# Reading an antibody interface on a bacterial monooxygenase

An arginine on one helix of the target, an antibiotic biosynthesis monooxygenase from Gammaproteobacteria, meets both chains of the antibody Fv studied here. Around it lies a mostly helical surface rich in charged side chains, bordered by a hydrophobic patch that extends onto the strands.

Target sequence: MYAVIFKAVIADLDSSYYETASQLRSRAMELYGCSSIESYQEGDREISISYWRDEEQIVKWKRDQVHLKAQRKGCEKWYRSYQVEVVKLVKQYEQGVLD

Starting Fv: VH: EVQLVQSGAEVKKPGESLKISCKGSGYTFTFGDIGWVRQMPGKGLEWMGMITDFFSLAYYSEKFKVQVTISADKSISTAYLQWSSLKASDTAMYYCARDSPRLPGALLYWGQGTLVTVSS VL: DIVMTQTPLSLSVTPGQPASISCRSSQSSSDDDTNAFVHWYLQKPGQSPQLLIYEDSNRASGVPDRFSGSGSGTDFTLKISRVEAEDVGVYYCMQNGLLTYTFGQGTKVEIK

Structure prediction before any mutation:
Amino acid sequence: MYAVIFKAVIADLDSSYYETASQLRSRAMELYGCSSIESYQEGDREISISYWRDEEQIVKWKRDQVHLKAQRKGCEKWYRSYQVEVVKLVKQYEQGVLD
Amino acid sequence: EVQLVQSGAEVKKPGESLKISCKGSGYTFTFGDIGWVRQMPGKGLEWMGMITDFFSLAYYSEKFKVQVTISADKSISTAYLQWSSLKASDTAMYYCARDSPRLPGALLYWGQGTLVTVSS
Amino acid sequence: DIVMTQTPLSLSVTPGQPASISCRSSQSSSDDDTNAFVHWYLQKPGQSPQLLIYEDSNRASGVPDRFSGSGSGTDFTLKISRVEAEDVGVYYCMQNGLLTYTFGQGTKVEIK
Repeated sequence: MYAVIFKAVIADLDSSYYETASQLRSRAMELYGCSSIESYQEGDREISISYWRDEEQIVKWKRDQVHLKAQRKGCEKWYRSYQVEVVKLVKQYEQGVLD
Repeated sequence: EVQLVQSGAEVKKPGESLKISCKGSGYTFTFGDIGWVRQMPGKGLEWMGMITDFFSLAYYSEKFKVQVTISADKSISTAYLQWSSLKASDTAMYYCARDSPRLPGALLYWGQGTLVTVSS
Repeated sequence: DIVMTQTPLSLSVTPGQPASISCRSSQSSSDDDTNAFVHWYLQKPGQSPQLLIYEDSNRASGVPDRFSGSGSGTDFTLKISRVEAEDVGVYYCMQNGLLTYTFGQGTKVEIK
């Protein structure tokens, strides 16, 4: 299992950004096998974390035409900078708190 | 400037092994996905396969899947194409070609080619 | 595997005249579920191939504007508006899928 961590410094999120982000989430999960995506924004910083079964899914997602177009728009307008980290999930733990 | 420099021409006999190389320079952090392309004498271009940058995963066309091995050594920015047992029909020019992270699939940079001659 | 079919396979052109090369894929590249692009390459005599057009219609850096690419679905076209002596060589279309690439047979362009 892999996590892809996208970290960005925001420049200008125009009106098309959120619709595009929603479209990308749907494509990654429905067409490419992404199991979940979490996104957080604080000030001019954004972090998005997606989870993938294997590397091949990530390689295929990188080559998706809609994803490529969105990535190029990000470079042109939405972000001042970004980085992508790919990590292998070694262990996962989950616990609920019950009253 | 991005450059792909391939190893020199090879003259081999059937049954011999061979490993040819493609060394990248002019980029600082990744060399992109590297593909290998065969051109038989007087023939067109044939895609053989590629190796991915981040994961070093090799993908092959069905024609070449069991005939060659594609690998890389990232510490020296070098990709390899390997045969365990050459045949006379492997006589061809072999190019490496690279995309870029911004243009995946577009073979933007090409090596000079490695001529492999396999004959008795 | 995808098959890319080029026509014509050979083309002899008077300098200054237009040329057109067609490429047809066995699968649609405009389907919402496909992620294929078509790229065009020129291999000049004695040289490595060079990228001319990427992602159907975009000219690579340094490529003159007399070269244009178009197409959608399974049908793609490279046009040279006015052929020059330096344009001789073999032209290839290539389709990249997610993990595989396929070249057309090539079109040899010569000057009359």

Every structure and effect described here comes from a model's prediction of the complex and its assessment of the interface, not from measurement. Antibody residues carry H: for heavy or L: for light and are numbered sequentially along each chain. Target residues, like that arginine, R63, have no prefix. Each design alters the working design, the best so far, which is initially the starting Fv.

## R63 and the surfaces on either side

L:Y101→T, in CDR-L3, is expected to hurt. The tyrosine hydrogen-bonds to R63, whereas threonine makes no lasting contact, probably because its hydroxyl sits too near the backbone to reach. The antibody also shifts on the target, gaining packing on V59 but losing hydrogen bonds to Y32 and R72.

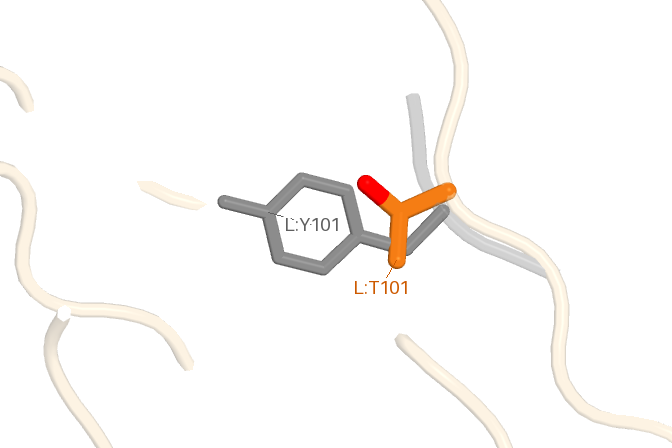
L:Y101→T, with the old binder overlaid on the new pose, the old side chain gray and the new orange; target residues, blue in close-ups, are here too distant to draw. The close-ups each come from a single predicted structure, whose polar contacts are dashed; the text goes by what most predictions agree on, which may be fewer bonds.

H:F55→K + L:A36→G is predicted to be severely damaging. Beforehand, the CDR-H2 phenylalanine rests against Y2, E55, I58, V59 and V86, and the CDR-L1 alanine makes a backbone hydrogen bond to Q65. The altered antibody cannot be placed reliably, so there are no new contacts to read, and this design alone cannot divide the blame.

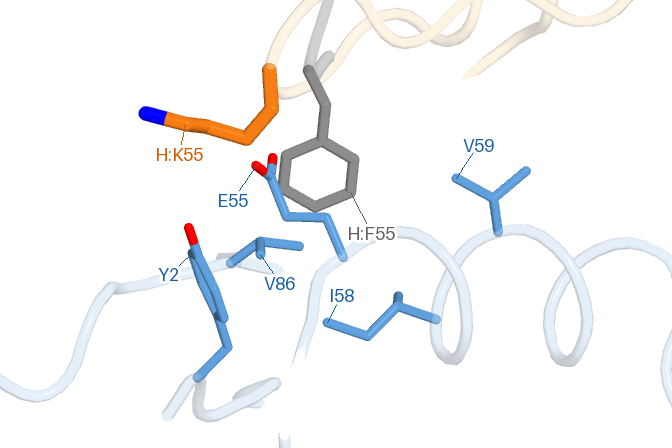
H:F55→K, shown with target residues Y2, E55, I58, V59 and V86.

With L:T34→G + L:G97→T, predicted affinity is lower. L:34 gives up a faint contact with Q65, while L:97 goes from grazing R63 to grazing Q65. The antibody shifts and again loses hydrogen bonds to Y32 and R72. Adding or removing glycine alters the shapes a loop can take, so either change could be responsible.

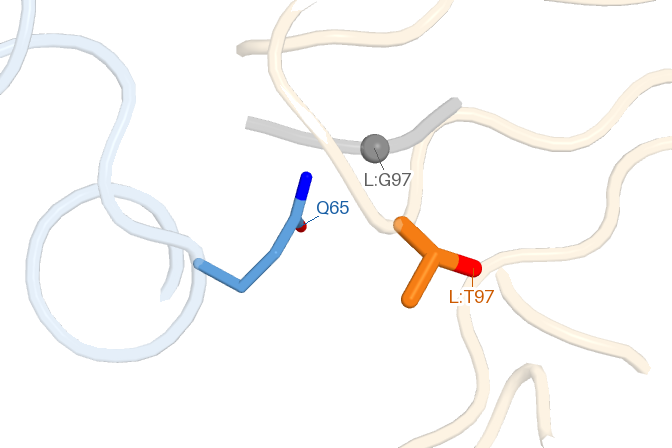
L:G97→T beside target Q65, with the old binder overlaid on the new pose.

## The light chain along R63, Q65 and R72

L:E55→Q, in CDR-L2, is predicted to be neutral. A salt bridge with R72 becomes a hydrogen bond, which suggests that an uncharged polar partner can serve here. Elsewhere, H:R102 loses its backbone bond to R72, while L:F37 gains packing on L68 and K69 and H:Y59 bonds to E56. The working design keeps the glutamate.

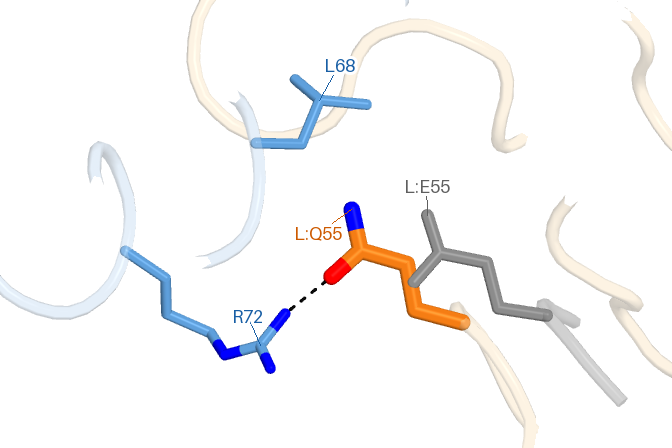
L:E55→Q, shown with target L68 and R72.

The calculation favors L:N96→R, in CDR-L3. Asparagine only brushes R63, but arginine lies against it and hydrogen-bonds to its backbone and to Q65. These gains, with new H:Y59 contacts to E56 and V59, apparently outweigh the closeness of like charges and the loss of both the H:D99 salt bridge to R63 and the L:N35 bonds to Y32 and Q65. L:R96 joins the working design.

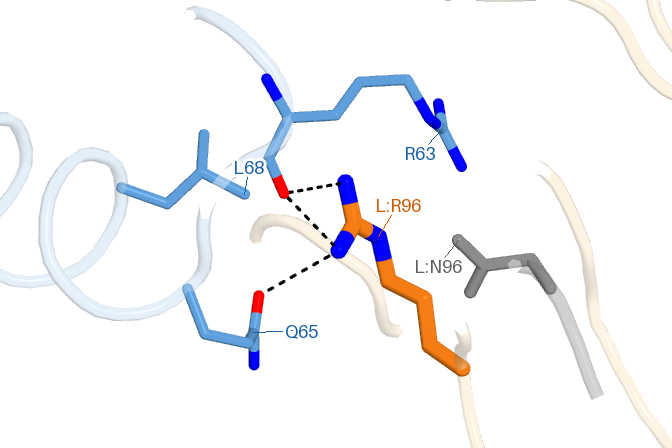
L:N96→R among target residues R63, Q65 and L68.

L:Y101→F is predicted to be deleterious. The ring stays but the hydroxyl goes, and the hydrogen bond to R63 dwindles to a glancing contact. H:Y59 also loses its bond to E56 and its packing on V59. Read alongside the threonine result, this suggests that L:101 needs a polar group able to reach R63.

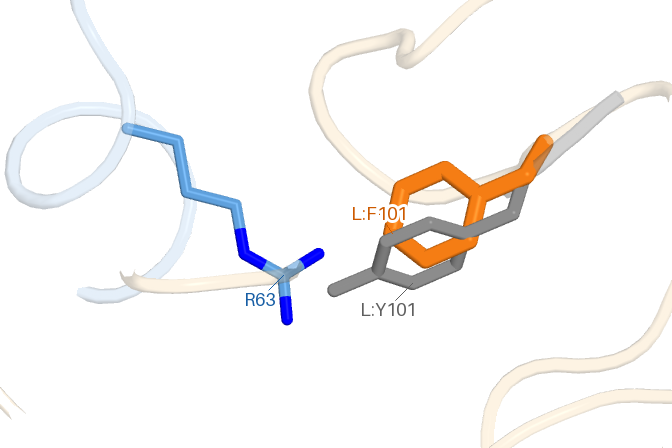
L:Y101→F beside target R63, with the old binder overlaid on the new pose.

For L:F37→Y + L:E55→Q, predicted affinity is much lower. The CDR-L1 phenylalanine sits against Q65, whereas tyrosine only skims Q65 and K69. Glutamine again trades the R72 salt bridge for a hydrogen bond. Since that change alone appears neutral in the starting Fv, suspicion falls on the tyrosine, whose hydroxyl may keep the ring from settling against the helix.

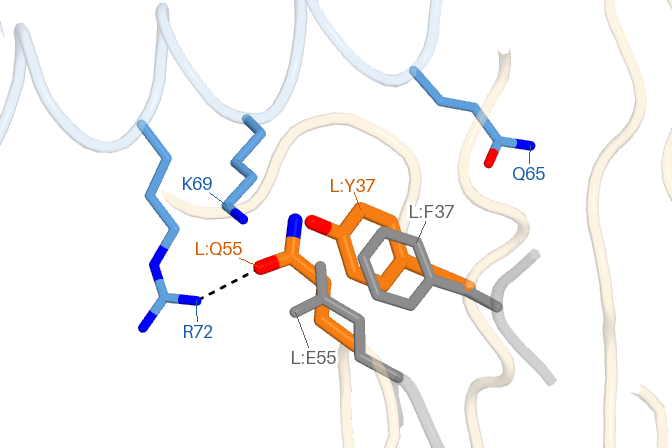
L:F37→Y + L:E55→Q, shown with target Q65, K69 and R72.

## CDR-H2 and CDR-L3 on the helix from E55 to R63

H:L57→R is strongly disfavored by the calculation. Leucine's packing against E55 gives way to a salt bridge, but H:Y59 loses its bond to E56, and R63 loses both the L:Y101 hydrogen bond and packing from L:L98. A surface salt bridge competes with water and may return too little to cover such losses.

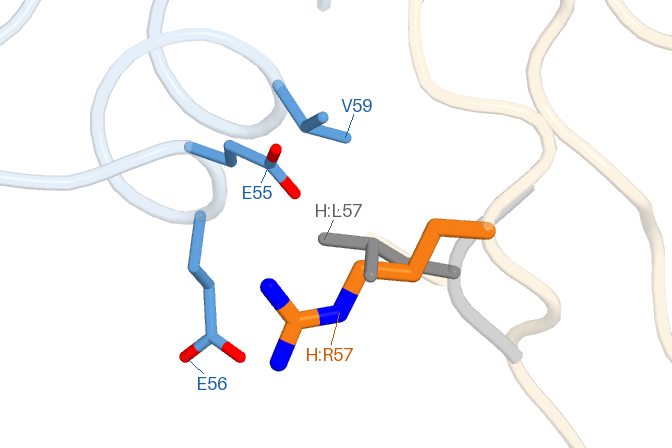
H:L57→R near target E55, E56 and V59.

L:L98→P is expected to hurt. Proline preserves the contact with K60 and the backbone hydrogen bond to R63, but not leucine's packing against Y32 and R63. The H:Y59 bond to E56 also goes. Leucine's longer reach probably covers surface that the compact proline ring cannot.

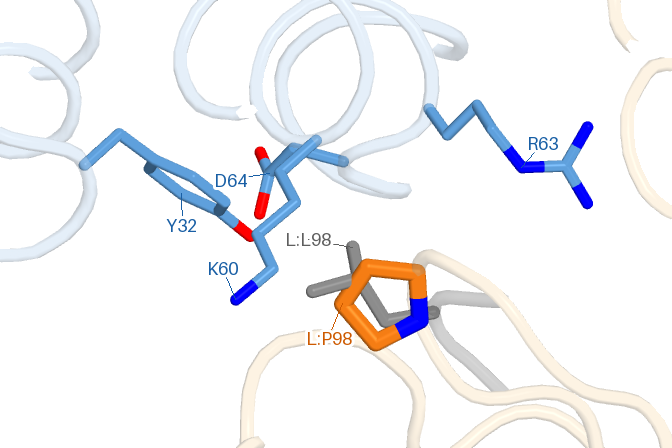
L:L98→P with target Y32, K60, R63 and D64.

Next door, L:L99→D is predicted to be highly deleterious. Leucine lies along K60, and aspartate forms a salt bridge with it instead. Meanwhile L:L98 leaves K60, and the bonds from H:Y59 to E56 and L:Y101 to R63 disappear. Lysine has a long hydrocarbon stem beneath its charge, and that stem seems to be the more useful partner here.

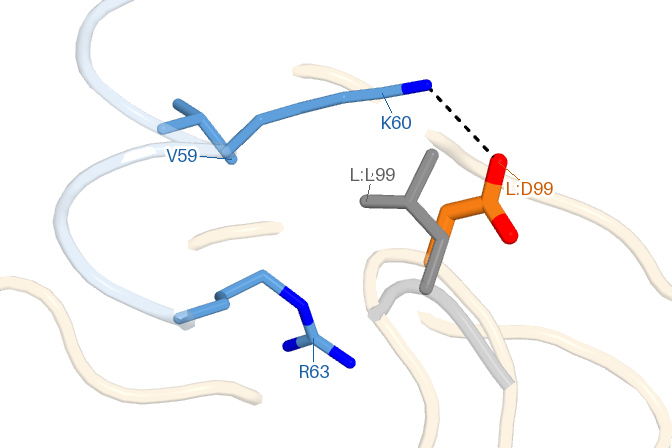
L:L99→D with target V59, K60 and R63.

H:Y59→V + L:Y101→W lowers predicted affinity sharply. H:Y59 hydrogen-bonds to E56 and lies against E56 and V59, while L:Y101 bonds to R63. Neither replacement holds a contact with the target. Valine is probably too short, and tryptophan has no oxygen to accept a bond from arginine, but their separate costs are unknown.

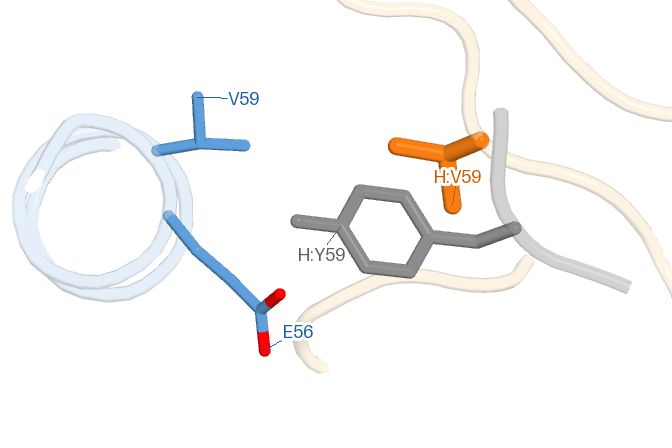
H:Y59→V beside target E56 and V59.

L:G97→A + L:Y101→A is expected to hurt badly. L:97 stays at the fringe of R63, while L:101 loses its hydrogen bond. The antibody moves, and L:R96 no longer lies against R63 or bonds to its backbone. Loss of the tyrosine fits the earlier results, although the new methyl at L:97 may contribute.

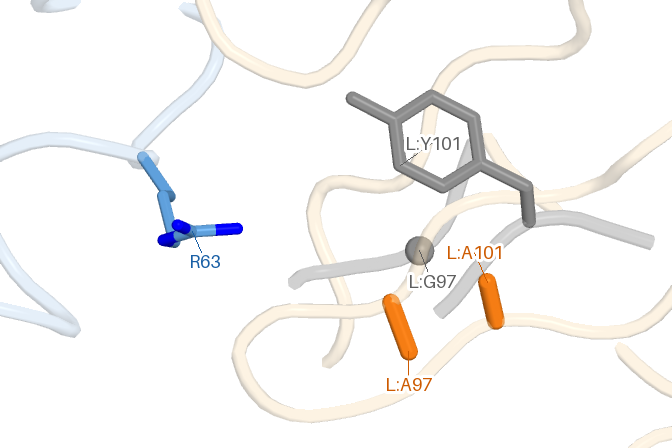
L:G97→A + L:Y101→A around target R63, with the old binder overlaid on the new pose.

The calculation strongly disfavors H:Y59→R. Arginine makes a salt bridge with E56 in place of tyrosine's hydrogen bond and its packing on E56 and V59, and H:L57 comes away from E55. As at H:57 and L:99, matching a charge on this helix appears to be a poor substitute for covering its surface.

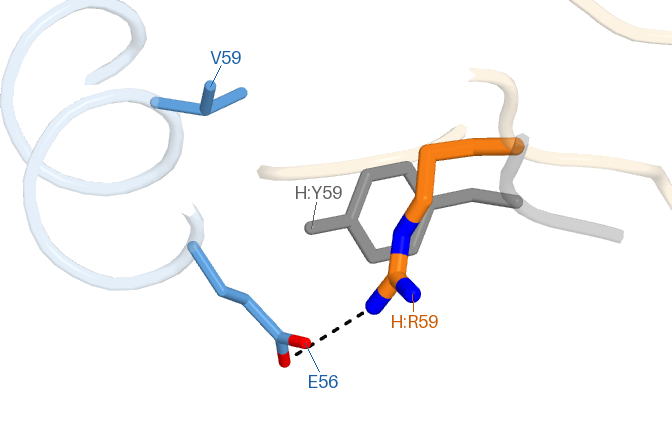
H:Y59→R beside target E56 and V59.

H:F55→K, now on its own, is predicted to be very damaging. In the working design the ring contacts E55, I58 and V86, whereas lysine finds no stable partner, and the H:Y59 and L:Y101 hydrogen bonds are lost. This largely nonpolar patch presumably cannot compensate a charged group for leaving water. The lysine could therefore account for the earlier result with L:A36→G, though the glycine's own effect remains unknown.

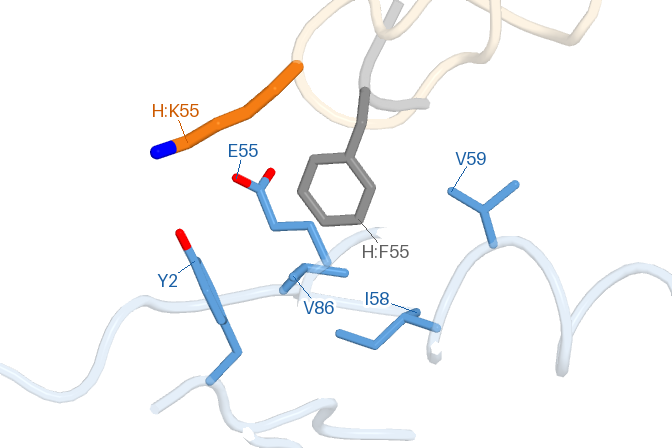
H:F55→K as a single change, with target Y2, E55, I58, V59 and V86.

## CDR-H3, the R63 contact and the CDR-L1 rim

H:P101→V + L:Y101→D is predicted to be advantageous. In CDR-H3, proline has no persistent contact, while valine makes a backbone hydrogen bond to Q71. In CDR-L3, aspartate turns the hydrogen bond with R63 into a salt bridge, consistent with L:101 needing a polar partner for the arginine more than a ring.

Nearby, H:P104 gains packing on Q71, L:Y54 meets R72 and L:G97 makes a backbone bond to R63, although H:L57, L:R96 and L:L98 give up some contact. Neither change is tested alone, so the credit belongs to the pair, and both enter the working design.

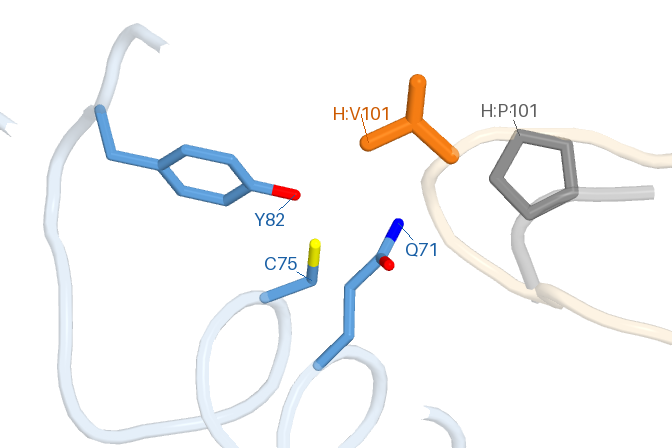
H:P101→V with target Q71, C75 and Y82.

With L:T34→S, in CDR-L1, predicted affinity is higher. Threonine makes only marginal contact with R27 and V66, and serine, smaller by a methyl, has no regular contact at all. L:R96 gains a backbone hydrogen bond to Q65, but the contacts at L:34 itself do not explain the result. The serine is kept.

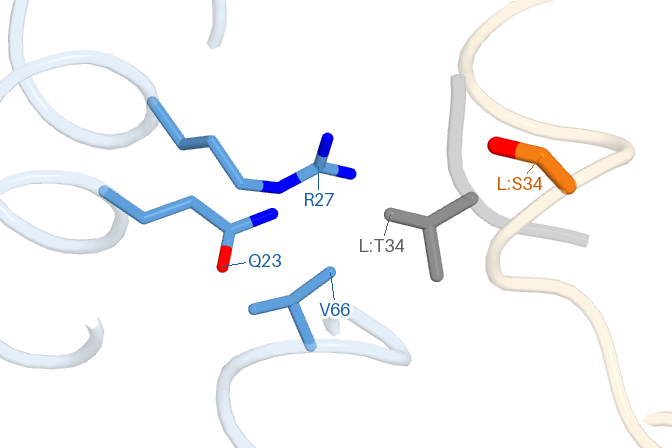
L:T34→S near target Q23, R27 and V66.

## The whole interface

The best design carries H:P101→V + L:T34→S + L:N96→R + L:Y101→D. Its interface is modelled with confidence, and its predicted affinity is much higher than that of the starting Fv.

Final Fv: VH: EVQLVQSGAEVKKPGESLKISCKGSGYTFTFGDIGWVRQMPGKGLEWMGMITDFFSLAYYSEKFKVQVTISADKSISTAYLQWSSLKASDTAMYYCARDSVRLPGALLYWGQGTLVTVSS VL: DIVMTQTPLSLSVTPGQPASISCRSSQSSSDDDSNAFVHWYLQKPGQSPQLLIYEDSNRASGVPDRFSGSGSGTDFTLKISRVEAEDVGVYYCMQRGLLTDTFGQGTKVEIK

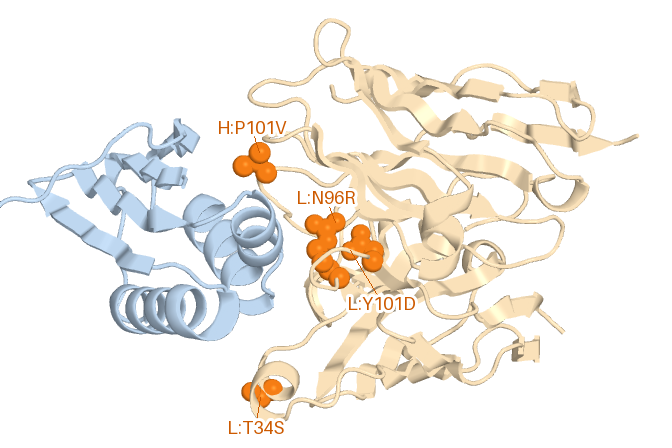
The whole final complex, with the target pale blue, the binder pale orange and side chains that differ from the start as orange spheres.

The predictions favor a binder that surrounds R63 with CDR-L3. That means a side chain at L:101 that can reach the arginine and accept a hydrogen bond, either tyrosine or, in the best design, aspartate, together with arginine at L:96 to engage R63 and Q65. The aspartate is favored in combination with valine at H:101, whose backbone meets Q71. Along the same stretch of the target, the calculation prefers phenylalanine at L:37 against Q65 and accepts glutamate or glutamine at L:55 opposite R72. At the rim, it prefers serine to threonine at L:34.

Elsewhere the predictions favor packing: phenylalanine at H:55 on the patch around I58 and V86, tyrosine at H:59 over E56 and V59, leucine at H:57, and leucines at L:98 and L:99 along K60. They argue against proline at L:98, against leaving R63 without a polar partner at L:101, and against replacing these packing residues with charged ones, even where a salt bridge to E55, E56 or K60 can form.